Target, Activator of Hsp90 ATPase homologue 1/2-like C-terminal domain-containing protein: MGFPDRIERTVELAHPPEKVWTAITTAEGLGTWFGNEARIDLRPGGEAWLRWDEGGSQQLRVERVERPRIFGFTWQIYGLPAEDPRRTYVEFTLEPTGAGTRLTVVETGFAQLADDEHKTAHSGNVDGWAQELGELVTYLDAA

Starting nanobody, numbered sequentially along its chain: QVQLQESGGGLVQPGGSLRLSCAASGTIIAGKNMGWYRQAPGKERELVASIHPFVPIKYAESVEGRFTISRDNVKNTLYLQMNSLKPEDTAMYYCRDIRSDSWGQGTQVTVSS

The predicted pose of the binder on its target:
Amino acid sequence: MGFPDRIERTVELAHPPEKVWTAITTAEGLGTWFGNEARIDLRPGGEAWLRWDEGGSQQLRVERVERPRIFGFTWQIYGLPAEDPRRTYVEFTLEPTGAGTRLTVVETGFAQLADDEHKTAHSGNVDGWAQELGELVTYLDAA
Amino acid sequence: QVQLQESGGGLVQPGGSLRLSCAASGTIIAGKNMGWYRQAPGKERELVASIHPFVPIKYAESVEGRFTISRDNVKNTLYLQMNSLKPEDTAMYYCRDIRSDSWGQGTQVTVSS
């Protein structure tokens, strides 16, 4: 039985879309709630980079920027060698909900992987998104 | 409030094995950047292993191939399986939630004949 190709998670945020957009598309935001340090060239085809303390870094390529509604990027897949060309695609979608925002993150592309790699990357990233979206809530509430 | 409680240390002979546990409360460790550190007498605290789903698992060179970091999300517990233990592994071992910089109190591992 194959593993899901896709991760999808929706969170309700008590913050307007422009505030959420800033948090998810700037080096300051990404380097606080998501990684520990970040750089981003926010345009289609732009490069971005994230580092986690005591761990490694991630190379990102910005794919979609439709302010303040859609931000998408591709990045390296957990468990593969750094030179492996396979990537998953992550897309954030922001929908206004009165005074707040419904944020949905979708990650796709896990079907590229053999079963063991697929299970590791998918289940790990499910846990990672759950944790990091919680950090985003904390970040926005403090800002 | 994050609380981390290590256990599983003890006295073991060279070549032996131990499994350390770090039970977490006040936080859910699944998906977090978590680490095991150690401090031998007179030495600085050093990273032994770290785990985060968005980056590769990292081990200190001196323990790679012998130690394995893992977590059990149901029990909300971080583990360090230590095999082929050497006297040089003698230290106080600490669990850390790296982002919040929260530490446990440590568990002693002593490897001697």

All structures and effects on binding described here come from computational prediction, not from experiment.

## Candidate 1: Pro56→Ser

The binder's Pro56, in CDR2, has no stable contact with the target. With serine there, the design is predicted to bind better and becomes the incumbent. Ser56 only grazes target Leu80, but nearby His52 gains a hydrogen bond to the backbone of target Asp53 while losing one to Glu132. Removing proline's constraint may let the loop settle differently.

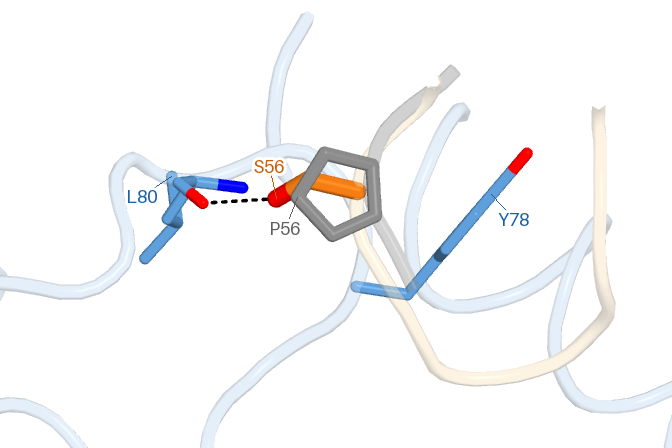
Pro56→Ser near target Tyr78 and Leu80, with the old side chain gray, the new one orange and target residues blue. Only one of the repeated predictions is pictured each time, with dashes for its possible hydrogen bonds; a bond that most other predictions lack is treated as absent in the text.

## Candidate 2: His52→Phe

In CDR2, His52 lies against target Trp52 and Gly55 and hydrogen-bonds to the Asp53 backbone. Predicted binding is essentially unchanged, so the incumbent stays. Phenylalanine gives up the hydrogen bond but adds contact with target Glu54, plausibly an even trade.

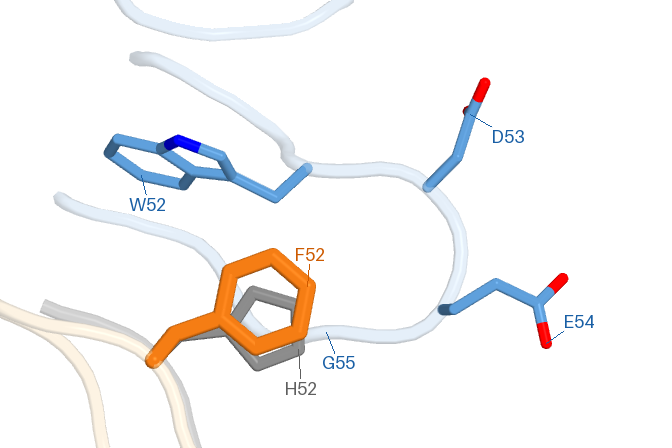
His52→Phe beside target Trp52, Asp53, Glu54 and Gly55.

## Candidate 3: His52→Ala/Ser56→Pro/Ser100→Thr

This candidate removes the His52 ring from target Trp52 and Gly55, restores proline where Ser56 grazes Leu80, and alters CDR3's Ser100, which has no lasting target contact. The set is predicted to be neutral and is not kept. Ala52 still touches target Trp52, and binder Asn33 takes over the bond to the Asp53 backbone, which may compensate.

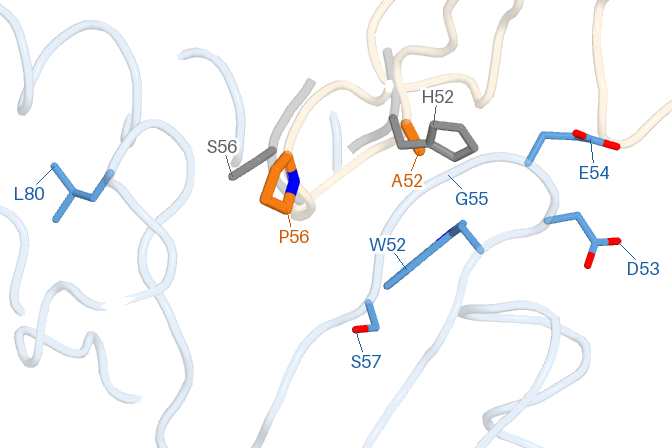
His52→Ala and Ser56→Pro with target Trp52, Asp53, Glu54, Gly55, Ser57 and Leu80.

## Candidate 4: His52→Ser/Pro53→Ser

His52 sits on target Trp52 and Gly55, and its CDR2 neighbor Pro53 rests against Glu132. The pair ranks worse than the incumbent. The serines hydrogen-bond elsewhere, Ser52 to target Tyr78 and Ser53 to the Gly124 and Gly128 backbone, while binder Arg99 loses its salt bridge to Glu135. Since alanine was tolerated at 52, losing the rigid proline may matter more, though neither substitution is isolated.

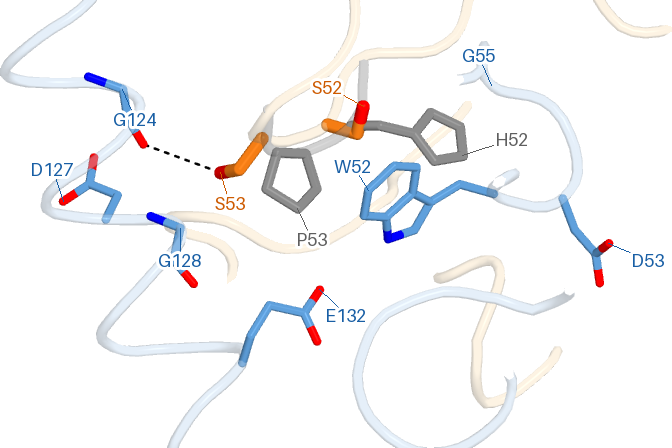
His52→Ser and Pro53→Ser among target Trp52, Asp53, Gly124, Gly128 and Glu132.

## Candidate 5: Ile28→Thr

Ile28, in CDR1, makes no persistent contact with the target. The candidate ranks about level with the incumbent, which stays. Threonine makes no contact either, so this side chain probably contributes little.

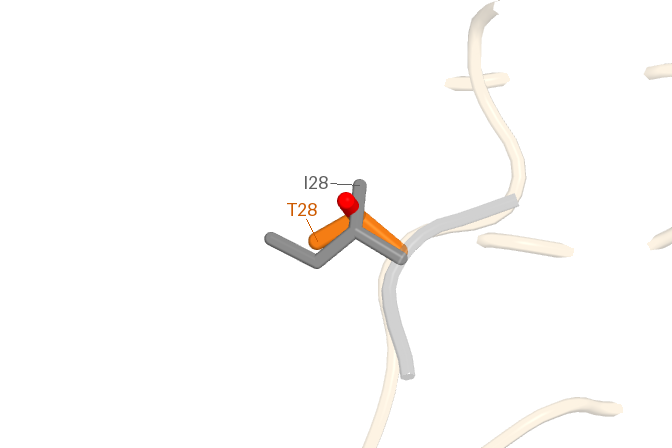
Ile28→Thr, with no target residue near enough to draw.

## Candidate 6: Phe54→Met/Ile98→Val/Arg99→Pro

CDR2's Phe54 nestles among target Phe34, Trp75, Asn125, Gly128, Trp129 and Glu132. In CDR3, Ile98 touches target Glu54, and Arg99 forms salt bridges with Glu132 and Glu135. The combination is predicted to impair binding severely, and no reliable complex emerges. Losing both an aromatic anchor and a charge partner is a likely cause, but the blame cannot be divided.

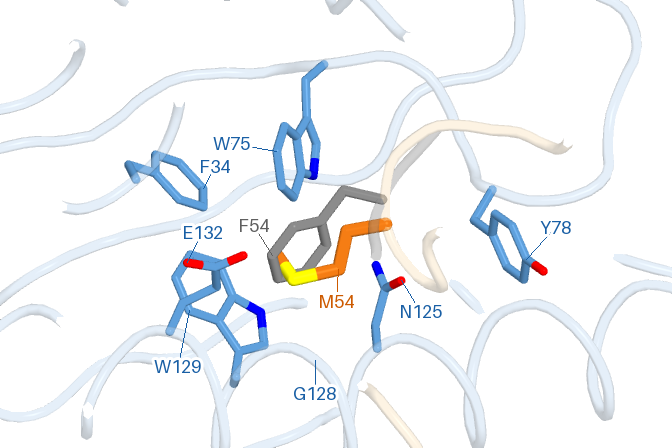
Phe54→Met amid target Phe34, Trp75, Tyr78, Trp129 and Glu132.

## Candidate 7: Phe54→Val/Ser56→Glu

Phe54 occupies the target's aromatic pocket, while Ser56 just reaches Leu80. This candidate is predicted to bind far worse, and its placement on the target is uncertain. Valine is probably too short for the pocket, and glutamate may be unwelcome on an already acidic target.

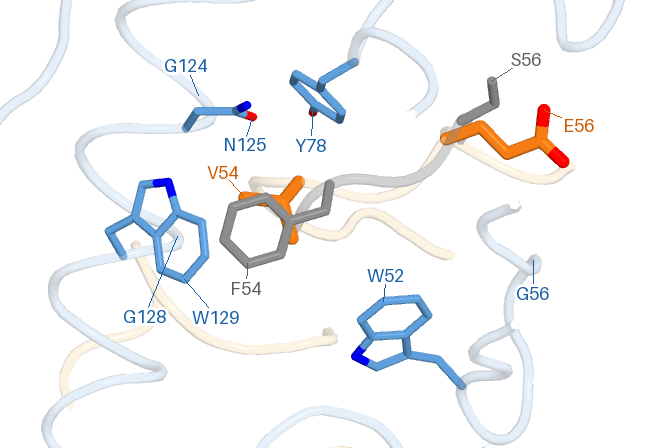
Phe54→Val and Ser56→Glu, overlaid on the earlier design's pose, near target Trp52, Tyr78 and Trp129.

## Candidate 8: Asn33→Trp

CDR1's Asn33 lightly brushes target Trp52 and Glu132. Tryptophan is predicted to be deleterious. It contacts target Asn36, Trp52 and Glu54, but binder His52 loses its hold on Asp53 and Gly55, suggesting that the bulky ring crowds its neighbor.

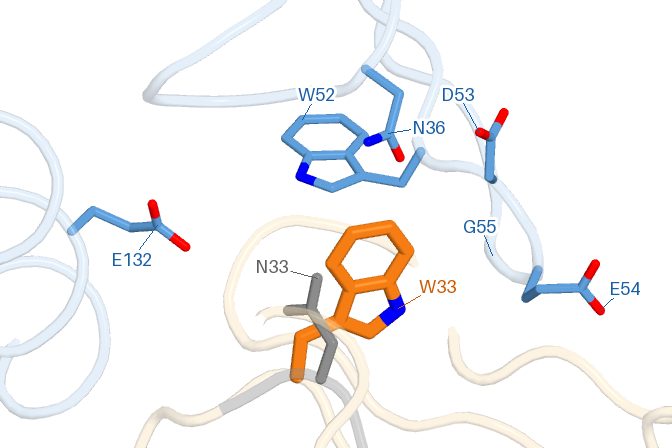
Asn33→Trp beside target Asn36, Trp52, Glu54 and Glu132.

## Candidate 9: Asn33→Thr/Val55→Pro

Asn33 has only its slight contacts with target Trp52 and Glu132, whereas CDR2's Val55 lies along the strand residues Trp52, Gly56, Ser57 and Gln58. Predicted binding is sharply reduced, with no dependable pose. Proline may distort the loop next to Phe54, although threonine could also contribute.

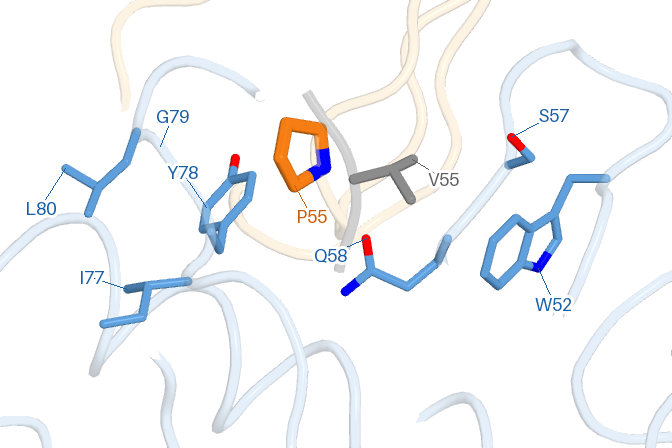
Val55→Pro near target Trp52, Ser57, Gln58 and Tyr78.

## Candidate 10: Asn33→His/His52→Phe

Asn33 skims target Trp52 and Glu132, and His52 contacts Trp52, Gly55 and the Asp53 backbone. Together the substitutions are predicted to improve binding, and this becomes the incumbent. His33 hydrogen-bonds to target Glu132, while Phe52 covers Trp52, Glu54 and Gly55. Phe52 alone was neutral, so the gain probably comes from His33 or the pairing. Histidine may offer reach and polarity without tryptophan's bulk.

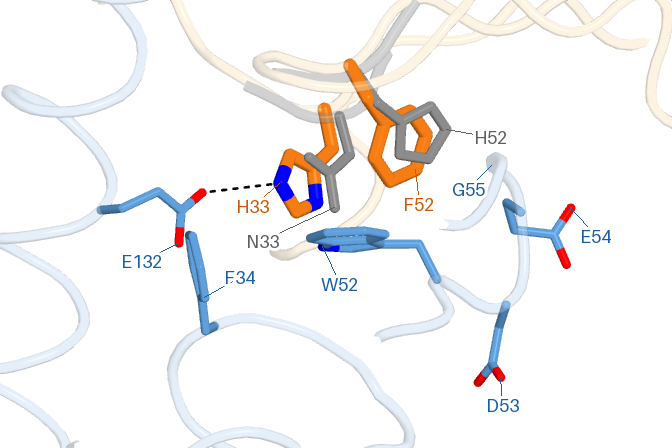
Asn33→His and His52→Phe with target Trp52, Asp53, Glu54, Gly55 and Glu132.

## Candidate 11: Lys32→Arg/Ser100→Thr

CDR1's Lys32 leans on Gln131 in a target helix, and Ser100 has no regular partner. Predicted binding stays about the same, and neither substitution is kept. Arg32 adds a hydrogen bond to Gln131, evidently worth little here, and Thr100 remains unengaged.

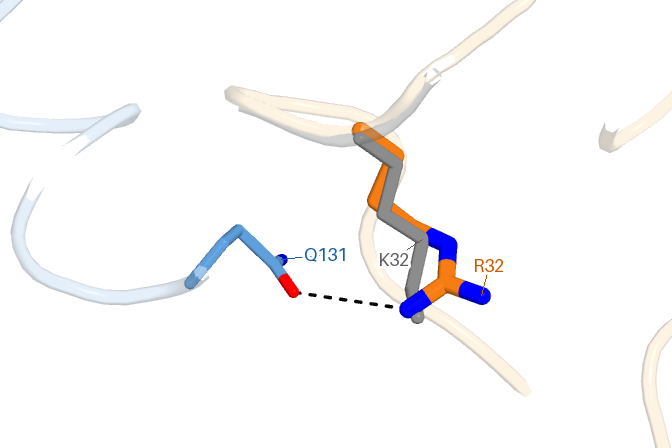
Lys32→Arg next to target Gln131.

## Candidate 12: Lys32→Arg/Ile57→Ala/Lys58→Asn

Lys32 rests on target Gln131. In CDR2, Ile57 has no consistent target contact and Lys58 touches Gly55. The candidate ranks better and takes over as incumbent.

Arg32 now bonds to target Gln131 and forms a salt bridge with Glu135. Asn58 hydrogen-bonds to the Glu54 backbone, Ala57 makes no contact, and His33 shifts from Glu132 to the Asp53 backbone. Arg32 brought no gain in the previous candidate, so the CDR2 changes probably contribute, perhaps by securing the target's turn around Glu54.

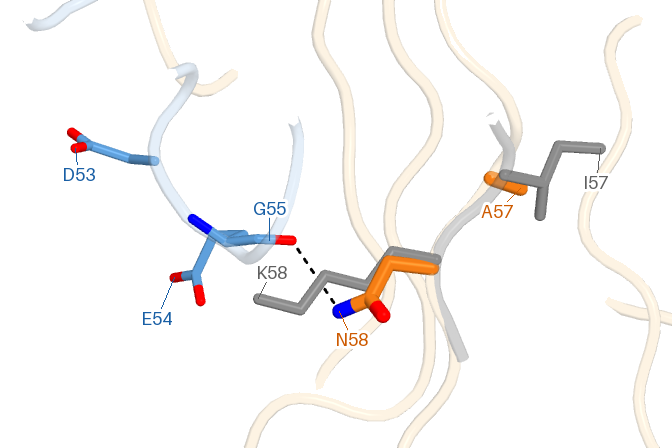
Lys58→Asn and Ile57→Ala near target Asp53, Glu54 and Gly55.

## Candidate 13: Ile29→Val/Phe52→Tyr/Phe54→Asn

CDR1's Ile29 grazes target Gln131, Phe52 covers Trp52 and the Glu54 to Gly56 turn, and Phe54 fills the aromatic pocket. The set is predicted to be strongly deleterious and yields no trustworthy complex. Small, polar asparagine in a largely hydrophobic site is the leading suspect, though it is not tested alone.

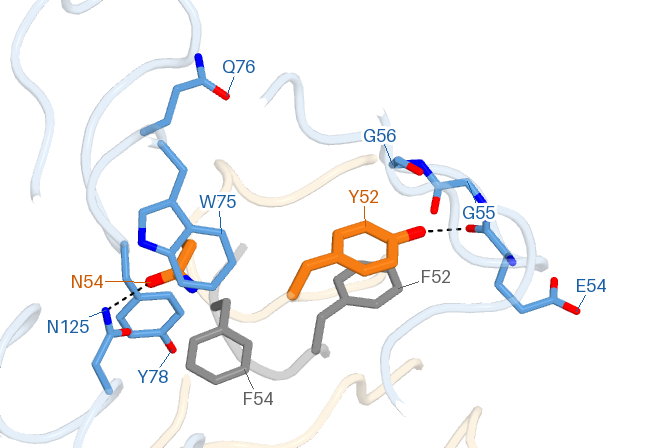
Phe54→Asn and Phe52→Tyr near target Glu54, Gly55, Trp75 and Tyr78.

## Candidate 14: Ser50→His/Phe54→Met/Asn58→Leu

In CDR2, Ser50 and Asn58 both hydrogen-bond to the backbone of target Glu54, and Phe54 sits in the pocket. The candidate ranks far worse. His50 and Leu58 still touch the target's turn but lose those bonds, and Met54 keeps the pocket contacts except for Trp52. Mere contact seems a poor replacement for backbone hydrogen bonds and aromatic fit.

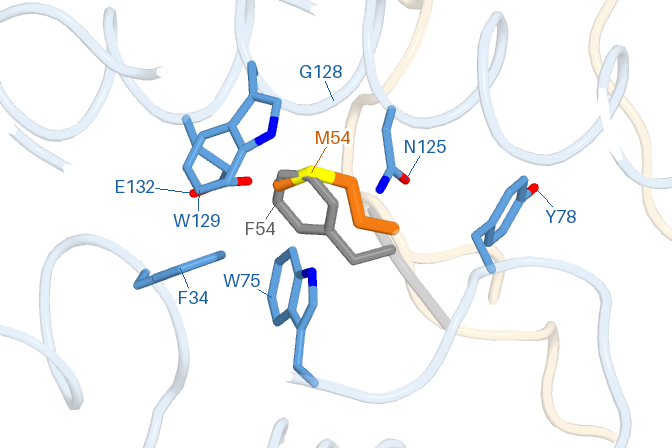
Phe54→Met surrounded by target Phe34, Trp75, Asn125, Trp129 and Glu132.

## Candidate 15: Arg32→Met

Arg32 hydrogen-bonds to target Gln131 and pairs with Glu135. With methionine, the design is predicted to bind much worse. Met32 touches target Asp127 and Gln131 but loses both polar interactions, and binder His33 leaves Asp53. Lysine served here without a salt bridge, so positive charge near this acidic helix may matter more than any particular bond.

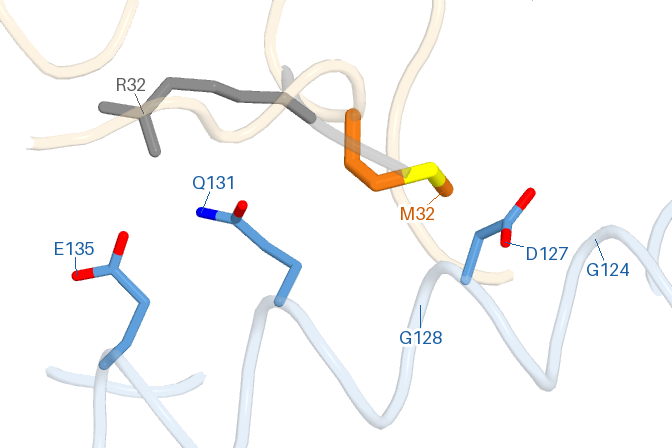
Arg32→Met alongside target Asp127, Gln131 and Glu135.

## Candidate 16: Arg32→Ile/Pro53→Ile/Phe54→Tyr

Arg32 engages target Gln131 and Glu135, Pro53 contacts Trp52 and Glu132, and Phe54 occupies the pocket. Predicted binding is greatly reduced, and the model finds no convincing arrangement. Losing the charge at 32 could suffice, judging by methionine, so this says little about whether tyrosine fits at 54.

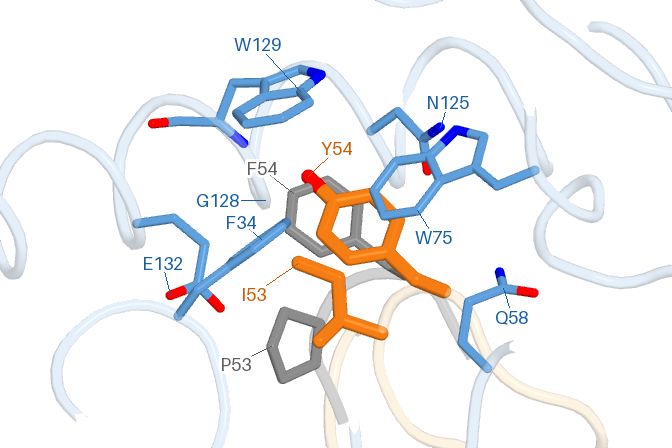
Phe54→Tyr and Pro53→Ile near target Phe34, Trp75, Trp129 and Glu132.

## The resulting design

Candidate 12 is the best overall, carrying Lys32→Arg/Asn33→His/His52→Phe/Pro56→Ser/Ile57→Ala/Lys58→Asn. It is predicted to bind far better than the starting nanobody, with a confidently modelled interface.

Final sequence: QVQLQESGGGLVQPGGSLRLSCAASGTIIAGRHMGWYRQAPGKERELVASIFPFVSANYAESVEGRFTISRDNVKNTLYLQMNSLKPEDTAMYYCRDIRSDSWGQGTQVTVSS

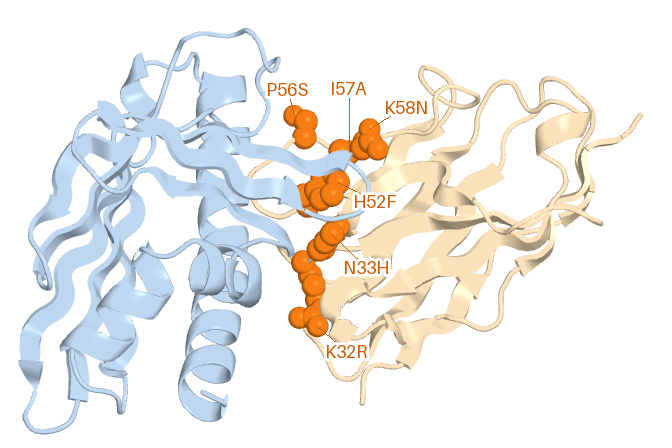
The final complex, with the target pale blue, the binder pale orange and side chains that differ from the start as orange spheres.

## What the predictions favor

The predictions favor phenylalanine at binder position 54, in the pocket lined by target Phe34, Trp52, Trp75 and Trp129, with Pro53 and Val55 on either side. Every candidate replacing Phe54 ranks far worse, although each also carries other substitutions.

Along the target helix bearing Gln131, Glu132 and Glu135, they favor positive charge. Arg32 has the most direct support, while Arg99 is supported mainly by its contacts.

The target's Asp53 to Gly55 turn suits polar partners. Binder His33, Ser50 and Asn58 bond to its backbone, and Tyr37 and Arg96 engage Glu54. Phenylalanine fits alongside at binder position 52, though that site is more forgiving. Ser56 is favored despite having little contact, and conservative or peripheral changes at 28 and 100 appear neutral.

The predictions argue against an uncharged hydrophobic residue at 32 and tryptophan at 33. With less certainty, they also disfavor smaller or polar residues at 54, replacing Pro53, introducing proline at 55, and giving up the backbone hydrogen bonds made by 50 and 58.